Designing a Minibinder against an RNA Polymerase Sigma Factor

A tyrosine set between a histidine and a valine was the landmark of this site on an RNA polymerase sigma factor. Around it lay helices bearing both hydrophobic and charged side chains, and a proline- and serine-rich loop. All structures and binding effects described here were predicted by computation, and none was measured in a laboratory.

Target sequence: MTDDEFEEFYAHSVKDLVGQVYLMTGDLHEAQDVVQEAFVRAWGRRARLRREAGPEAWIRTVAWRLAVSRWRRGRRAGEAWRLHSGGHPGAAHGPDPSSVALVDALRLLSERQRRVAVLHYVCDLTVEQVAAETGLSTGTVKTHLSRARAALRPHLTSEEDQGV

Starting binder: VEEEFARIRARFARRLDALDRRVNRVLPLLLDDPGNEEIPKDFRDVARDQVRYAIDEAAFLQAEAAYLARRARQ

A model of the two together, with the target as the first chain:
Amino acid sequence: MTDDEFEEFYAHSVKDLVGQVYLMTGDLHEAQDVVQEAFVRAWGRRARLRREAGPEAWIRTVAWRLAVSRWRRGRRAGEAWRLHSGGHPGAAHGPDPSSVALVDALRLLSERQRRVAVLHYVCDLTVEQVAAETGLSTGTVKTHLSRARAALRPHLTSEEDQGV
Amino acid sequence: VEEEFARIRARFARRLDALDRRVNRVLPLLLDDPGNEEIPKDFRDVARDQVRYAIDEAAFLQAEAAYLARRARQ
């Protein structure tokens, strides 16, 4: 990509990519940070990137790897995740907002299940495309999607006034 | 200014409640009825609106914190 093509790619894609990574990680601040770092790395190699080759997948993959690396380095990153993605603690009125937010529903999934579910349902990727982006087999992707659906189903049928 | 912050918070609370109802309606349908092509589009729309809500709320909370920090220094 030329400098102008890269700047146009950034301007047209950064908001969507932050959102997609946010749904995968559940921490908006972290998603912004890892997506910006991924774009910085993509800038350094922009001559080898092609707009028609779907550079969004490369950005998501780099951002995801950065997020996973941060979680493995620090217990505080895991606690910050809960604080940021859990919303406002101690709400005394009405249903708990975290029990109804899409991000909180996705928190019931393992990190791999959540990545696969977001790629398939939010990014509208086929099983084959998810497999290509993640390096998983199509069979493994299908297993993750099946497990994601099973994990989400009890949450959706629970009585809210029953405490879950 | 504090009154305006309270009004903005009330608006965010109503917006979150509306998003909550949409998620609770659409997500079970997505999991149970993959053959309806309108449900996947509706789910992507809800996901986009949830993300927009989070971005807008974070920007508001940051602005509120900056204001309160300036007040505390005076």

The 74-residue binder met the target with two helices. The first lay against target R149, L152, R153 and L156, while the second ran from Y121 and D124 across to G19, Y22 and L23. Each design made one change to the current lead, initially this starting binder, and was compared with it.

Design 1. R52→K changed a second-helix arginine that sat near the like charge of target K15. The change was predicted to be tolerated, with no real gain, and the current lead stayed. K52 made no steady contact, although binder V23 now touched target L102. Lysine kept the positive charge and apparently offered this patch nothing new.

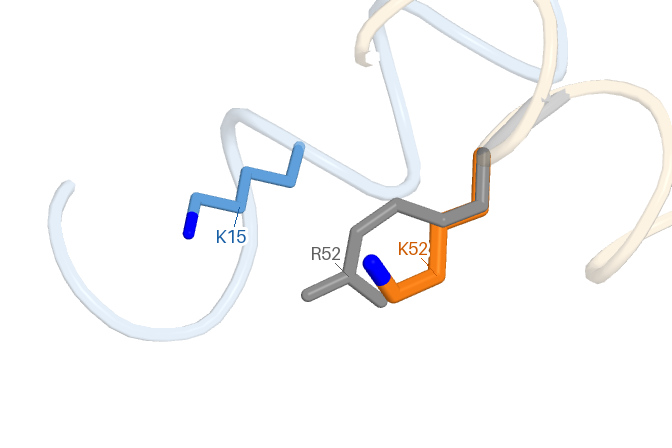
R52→K near target K15, with the old side chain gray, the new one orange and target residues blue, as in all the close-ups. Each close-up shows one of several predicted models, with close polar atoms joined by dashes; the description keeps to bonds found in a majority of the models.

Design 2. R52→F replaced the same arginine beside target K15 with an aromatic ring. The calculation favored this design, which became the current lead. F52 rested against K15 and D16, binder D56 formed a salt bridge with K15, and binder I55 moved from target L28 to K15 and V18. A neutral ring probably both removed the repulsion and covered the lysine's hydrocarbon stem.

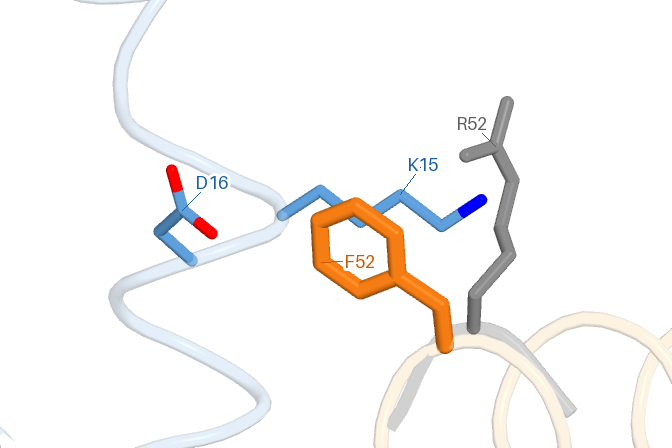
R52→F with target K15 and D16.

Design 3. Q50→S shortened a second-helix glutamine that, in the current lead, touched target V100 and hydrogen-bonded to the backbone of L102. The design was expected to be a weaker binder and was set aside. S50 touched L102 without the hydrogen bond, and binder F52 and I55 lost target D16 and V18, respectively. Serine was probably too short to reach the backbone.

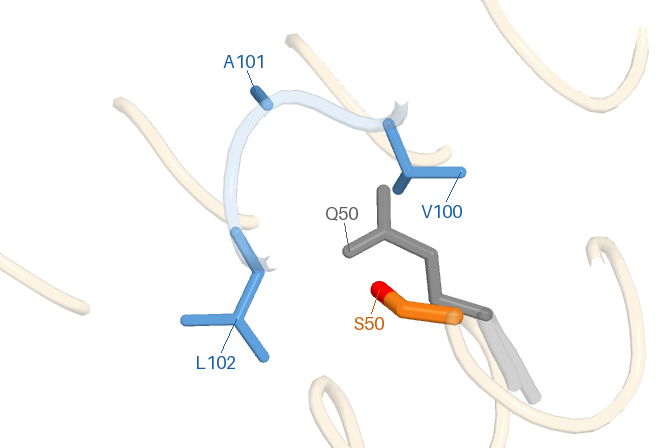
Q50→S with target V100, A101 and L102.

Design 4. F43→M put a flexible chain in place of a second-helix ring lying against target L102 and Y121. The calculation strongly disfavored it, and F43 was kept. No reliable binding arrangement emerged, so the new contacts were unknown. The flat, rigid ring may have provided a fit that methionine could not reproduce.

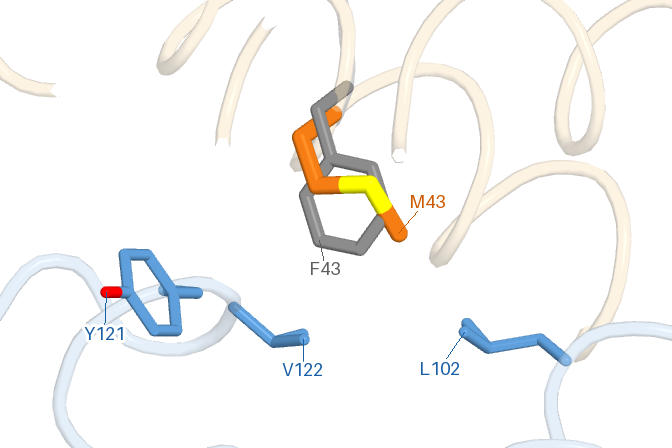
F43→M with target L102, Y121 and V122.

Design 5. L31→D changed a first-helix leucine that nestled against target R149 and L152 and made a backbone hydrogen bond with R153. This design was predicted to bind far worse and was dropped. D31 only grazed the arginines, while binder D20 lost its packing against target A101, and A54 against Y22. Despite the nearby positive charges, this spot seemed to need a hydrophobic side chain, since arginine stems also offer nonpolar surface.

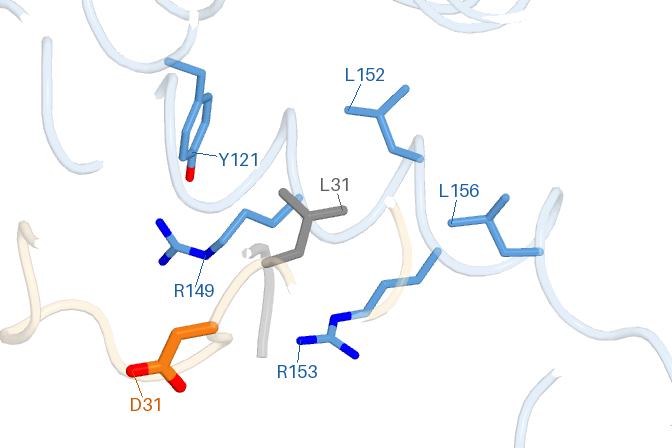
L31→D with target Y121, R149, L152, R153 and L156.

Design 6. F43→Y added a hydroxyl to the binder ring that contacted target L102 and Y121. The change was predicted to be severely damaging, and the current lead stood. As with methionine, the binder could not be placed with confidence, leaving no contacts to explain the result. Together, the variants suggested a close requirement for phenylalanine's shape and nonpolar edge.

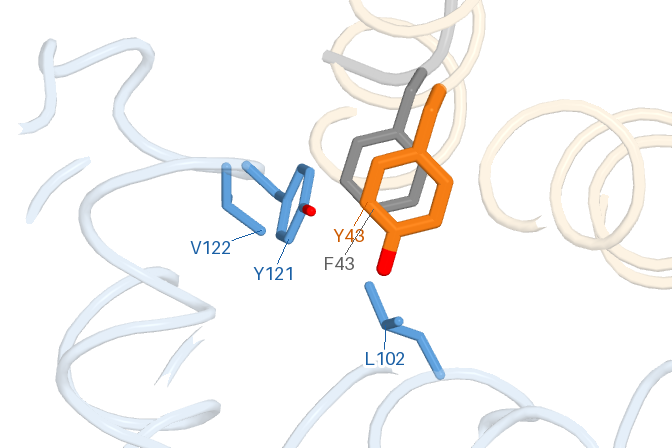
F43→Y with target L102, Y121 and V122.

Design 7. L27→I moved the branch point of a first-helix side chain resting on target L156. A much weaker binder was expected, so leucine stayed. I27 still touched L156; elsewhere, binder L31 gained packing against target R153 and binder L16 lost V100. These small differences did not explain so large an effect, although branching next to the backbone can suit a helix poorly.

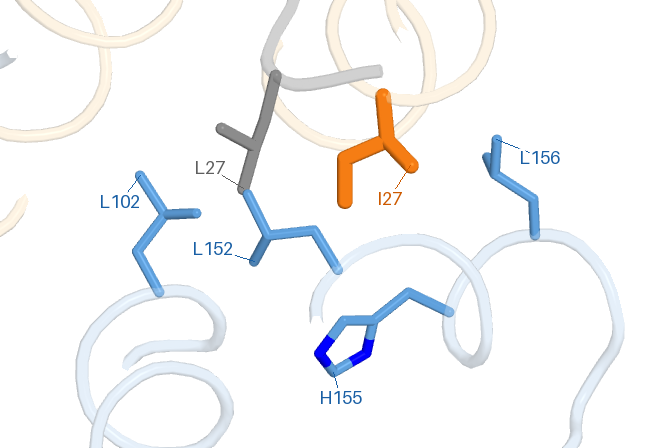
L27→I with target L102, L152, H155 and L156.

Design 8. V51→A trimmed a second-helix valine that touched target G19, Y22 and L23. The change was predicted to be advantageous, and this design, still carrying F52, became the current lead. A51 touched only G19, and binder L31 gained packing against target R153. Because glycine has no side chain, a small residue opposite it may have let the helices settle more comfortably.

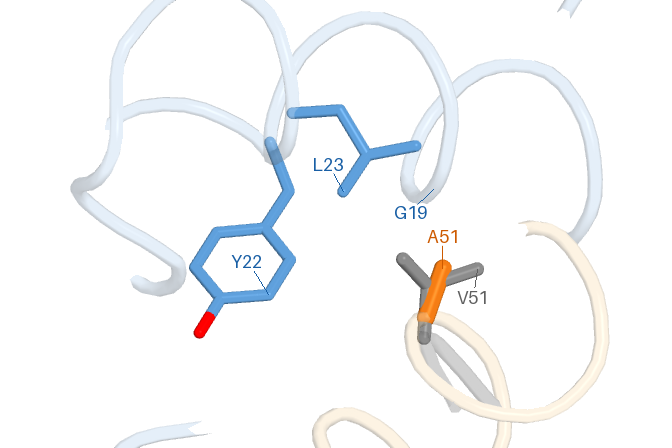
V51→A with target G19, Y22 and L23.

Design 9. D20→N neutralized a first-helix aspartate that lay against target A101 and hydrogen-bonded to its backbone. The design was predicted to bind worse and was not kept. N20 still touched A101 but lacked the hydrogen bond, and binder Y53 lost target V100. A charged carboxylate was probably a better acceptor for the backbone NH than a neutral amide.

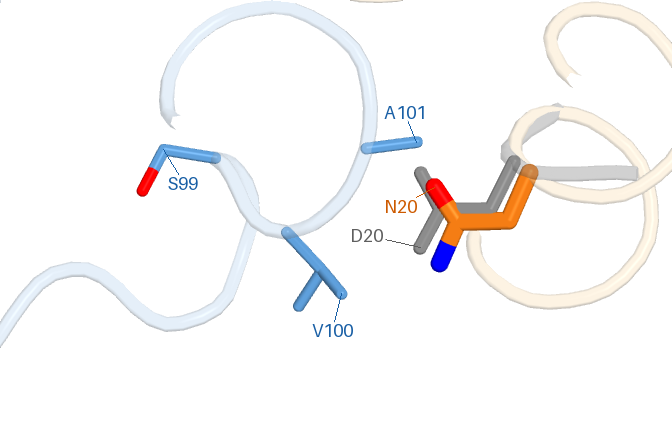
D20→N with target S99, V100 and A101.

Design 10. E57→S shortened a second-helix glutamate that touched target loop residues P97 and S98 and hydrogen-bonded to S98, including its backbone. The calculation found the change roughly neutral, and the current lead was unchanged. S57 had no lasting contact with the target. The lost bonds may have been worth little because water can readily replace partners on an exposed loop.

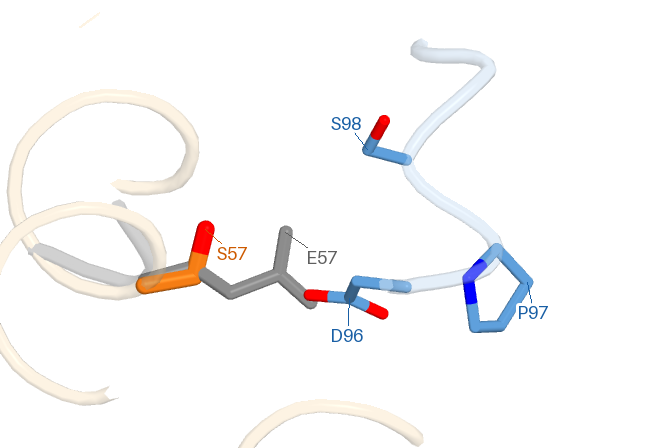
E57→S with target D96, P97 and S98.

Design 11. R44→Y replaced a second-helix arginine that lay across target V122 and D124 and formed a salt bridge with the latter. The design was strongly disfavored by the calculation and went no further. Y44 touched Y121 and V122 and hydrogen-bonded to D124, but the binder shifted. Binder I39 reached target Y121, while the salt bridges from binder D32 to R153 and from R48 to D16 were lost, as was a hydrogen bond from E57 to S98. Losing the charge and accommodating a rigid ring probably both contributed.

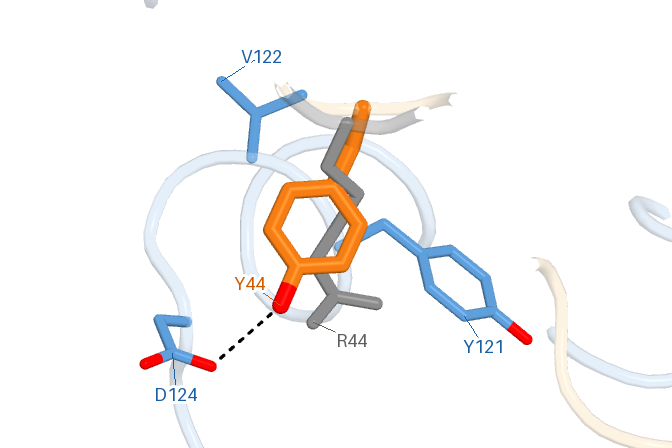
R44→Y with target Y121, V122 and D124, the old binder laid onto the new pose.

Design 12. L27→Q put a polar amide where the binder's leucine met target L156. Binding was predicted to be much worse, and the change was discarded. Q27 merely brushed L152, and binder D20 lost its packing against target A101. Given the isoleucine result, this position seemed to need leucine's shape as well as its hydrophobicity.

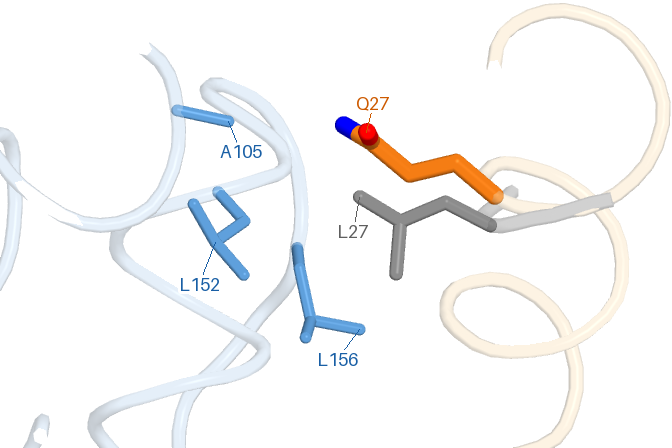
L27→Q with target A105, L152 and L156.

Design 13. R48→Q changed a second-helix arginine that formed a salt bridge with target D16. The calculation disfavored the design, so arginine remained. Q48 still hydrogen-bonded to D16, but a neutral partner apparently replaced only part of what the charge pair had provided.

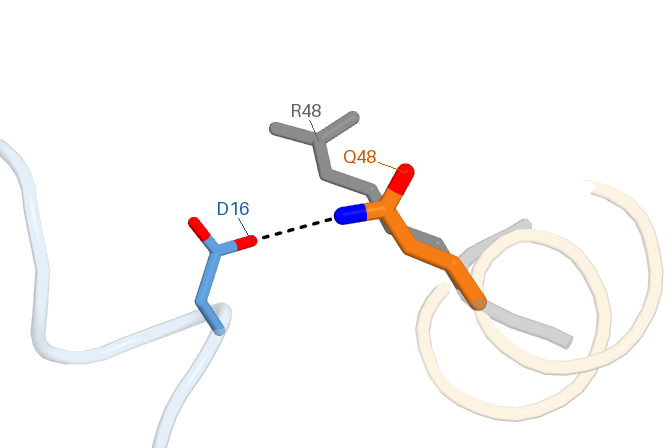
R48→Q with target D16.

Design 14. R48→I placed a branched hydrocarbon at the same binder position, previously paired with target D16. This was expected to be a far weaker binder and was not carried forward. I48 made only a glancing contact with V122. The progression from salt bridge to hydrogen bond to neither matched the predicted order of arginine, glutamine and isoleucine, suggesting that D16 needed a polar, preferably positive, partner.

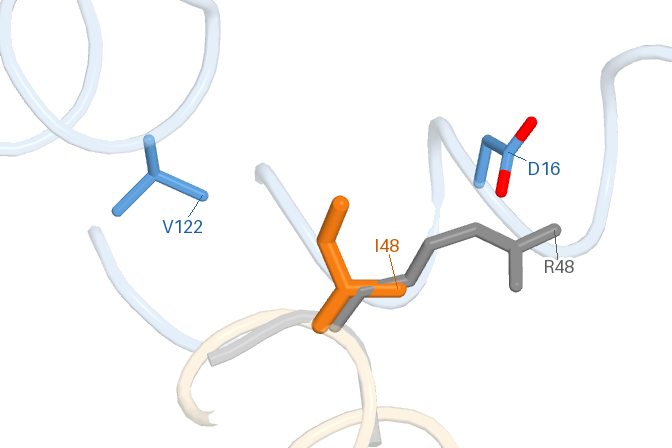
R48→I with target D16 and V122.

Design 15. R44→L substituted leucine for the binder arginine that touched target V122 and paired with D124. The change was predicted to be damaging, though less so than tyrosine, and the current lead held. L44 still lay against both residues, and binder I39 gained target H120 and Y121, but the salt bridge was gone. Both replacements at this position pointed to the value of the positive charge.

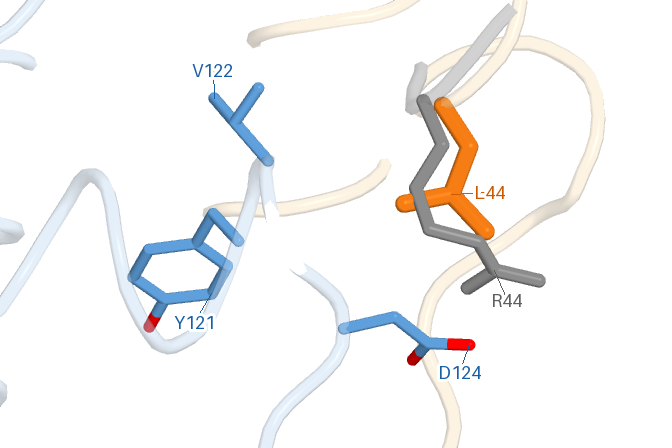
R44→L with target Y121, V122 and D124.

Design 16. P40→R changed a proline near the start of the second helix that had no steady target contact. The design was predicted to bind better and became the current lead. R40 lay against target H120 and Y121, hydrogen-bonded to H120, including its backbone, and formed a salt bridge with D124. Binder P34 also gained contact with target Y121 and R149. The long cationic side chain probably helped by reaching polar partners that proline could not.

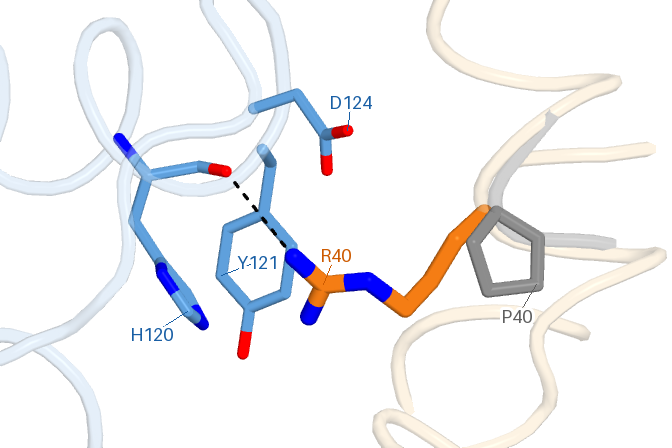
P40→R with target H120, Y121 and D124.

Design 16 was the best overall, combining R52→F, V51→A and P40→R. Its interface was modelled with confidence, and it was predicted to bind far better than the starting binder.

Final binder: VEEEFARIRARFARRLDALDRRVNRVLPLLLDDPGNEEIRKDFRDVARDQAFYAIDEAAFLQAEAAYLARRARQ

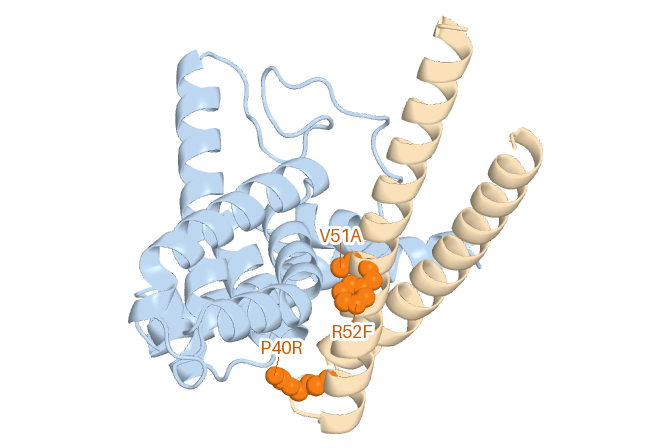
The whole final complex, with the target pale blue, the binder pale orange and side chains that differ from the start as orange spheres.

The predictions favored a binder with closely fitted hydrophobic contacts: F43 against target L102 and Y121, L27 against L156, and L31 against R149, L152 and R153. Opposite target G19 they preferred a small alanine at binder position 51, and beside K15 a neutral phenylalanine at position 52. Around these, they favored arginines at binder positions 40 and 44 for target D124 and at 48 for D16, with D20 and Q50 bonding to the backbone of target A101 and L102. Binder E57's loop contacts appeared dispensable.

By the same predictions, the changes to avoid were polar side chains at binder positions 27 and 31, even close substitutes for L27 or F43, neutral replacements for D20, R44 or R48, and shortening Q50. A positive charge beside target K15 was also better avoided.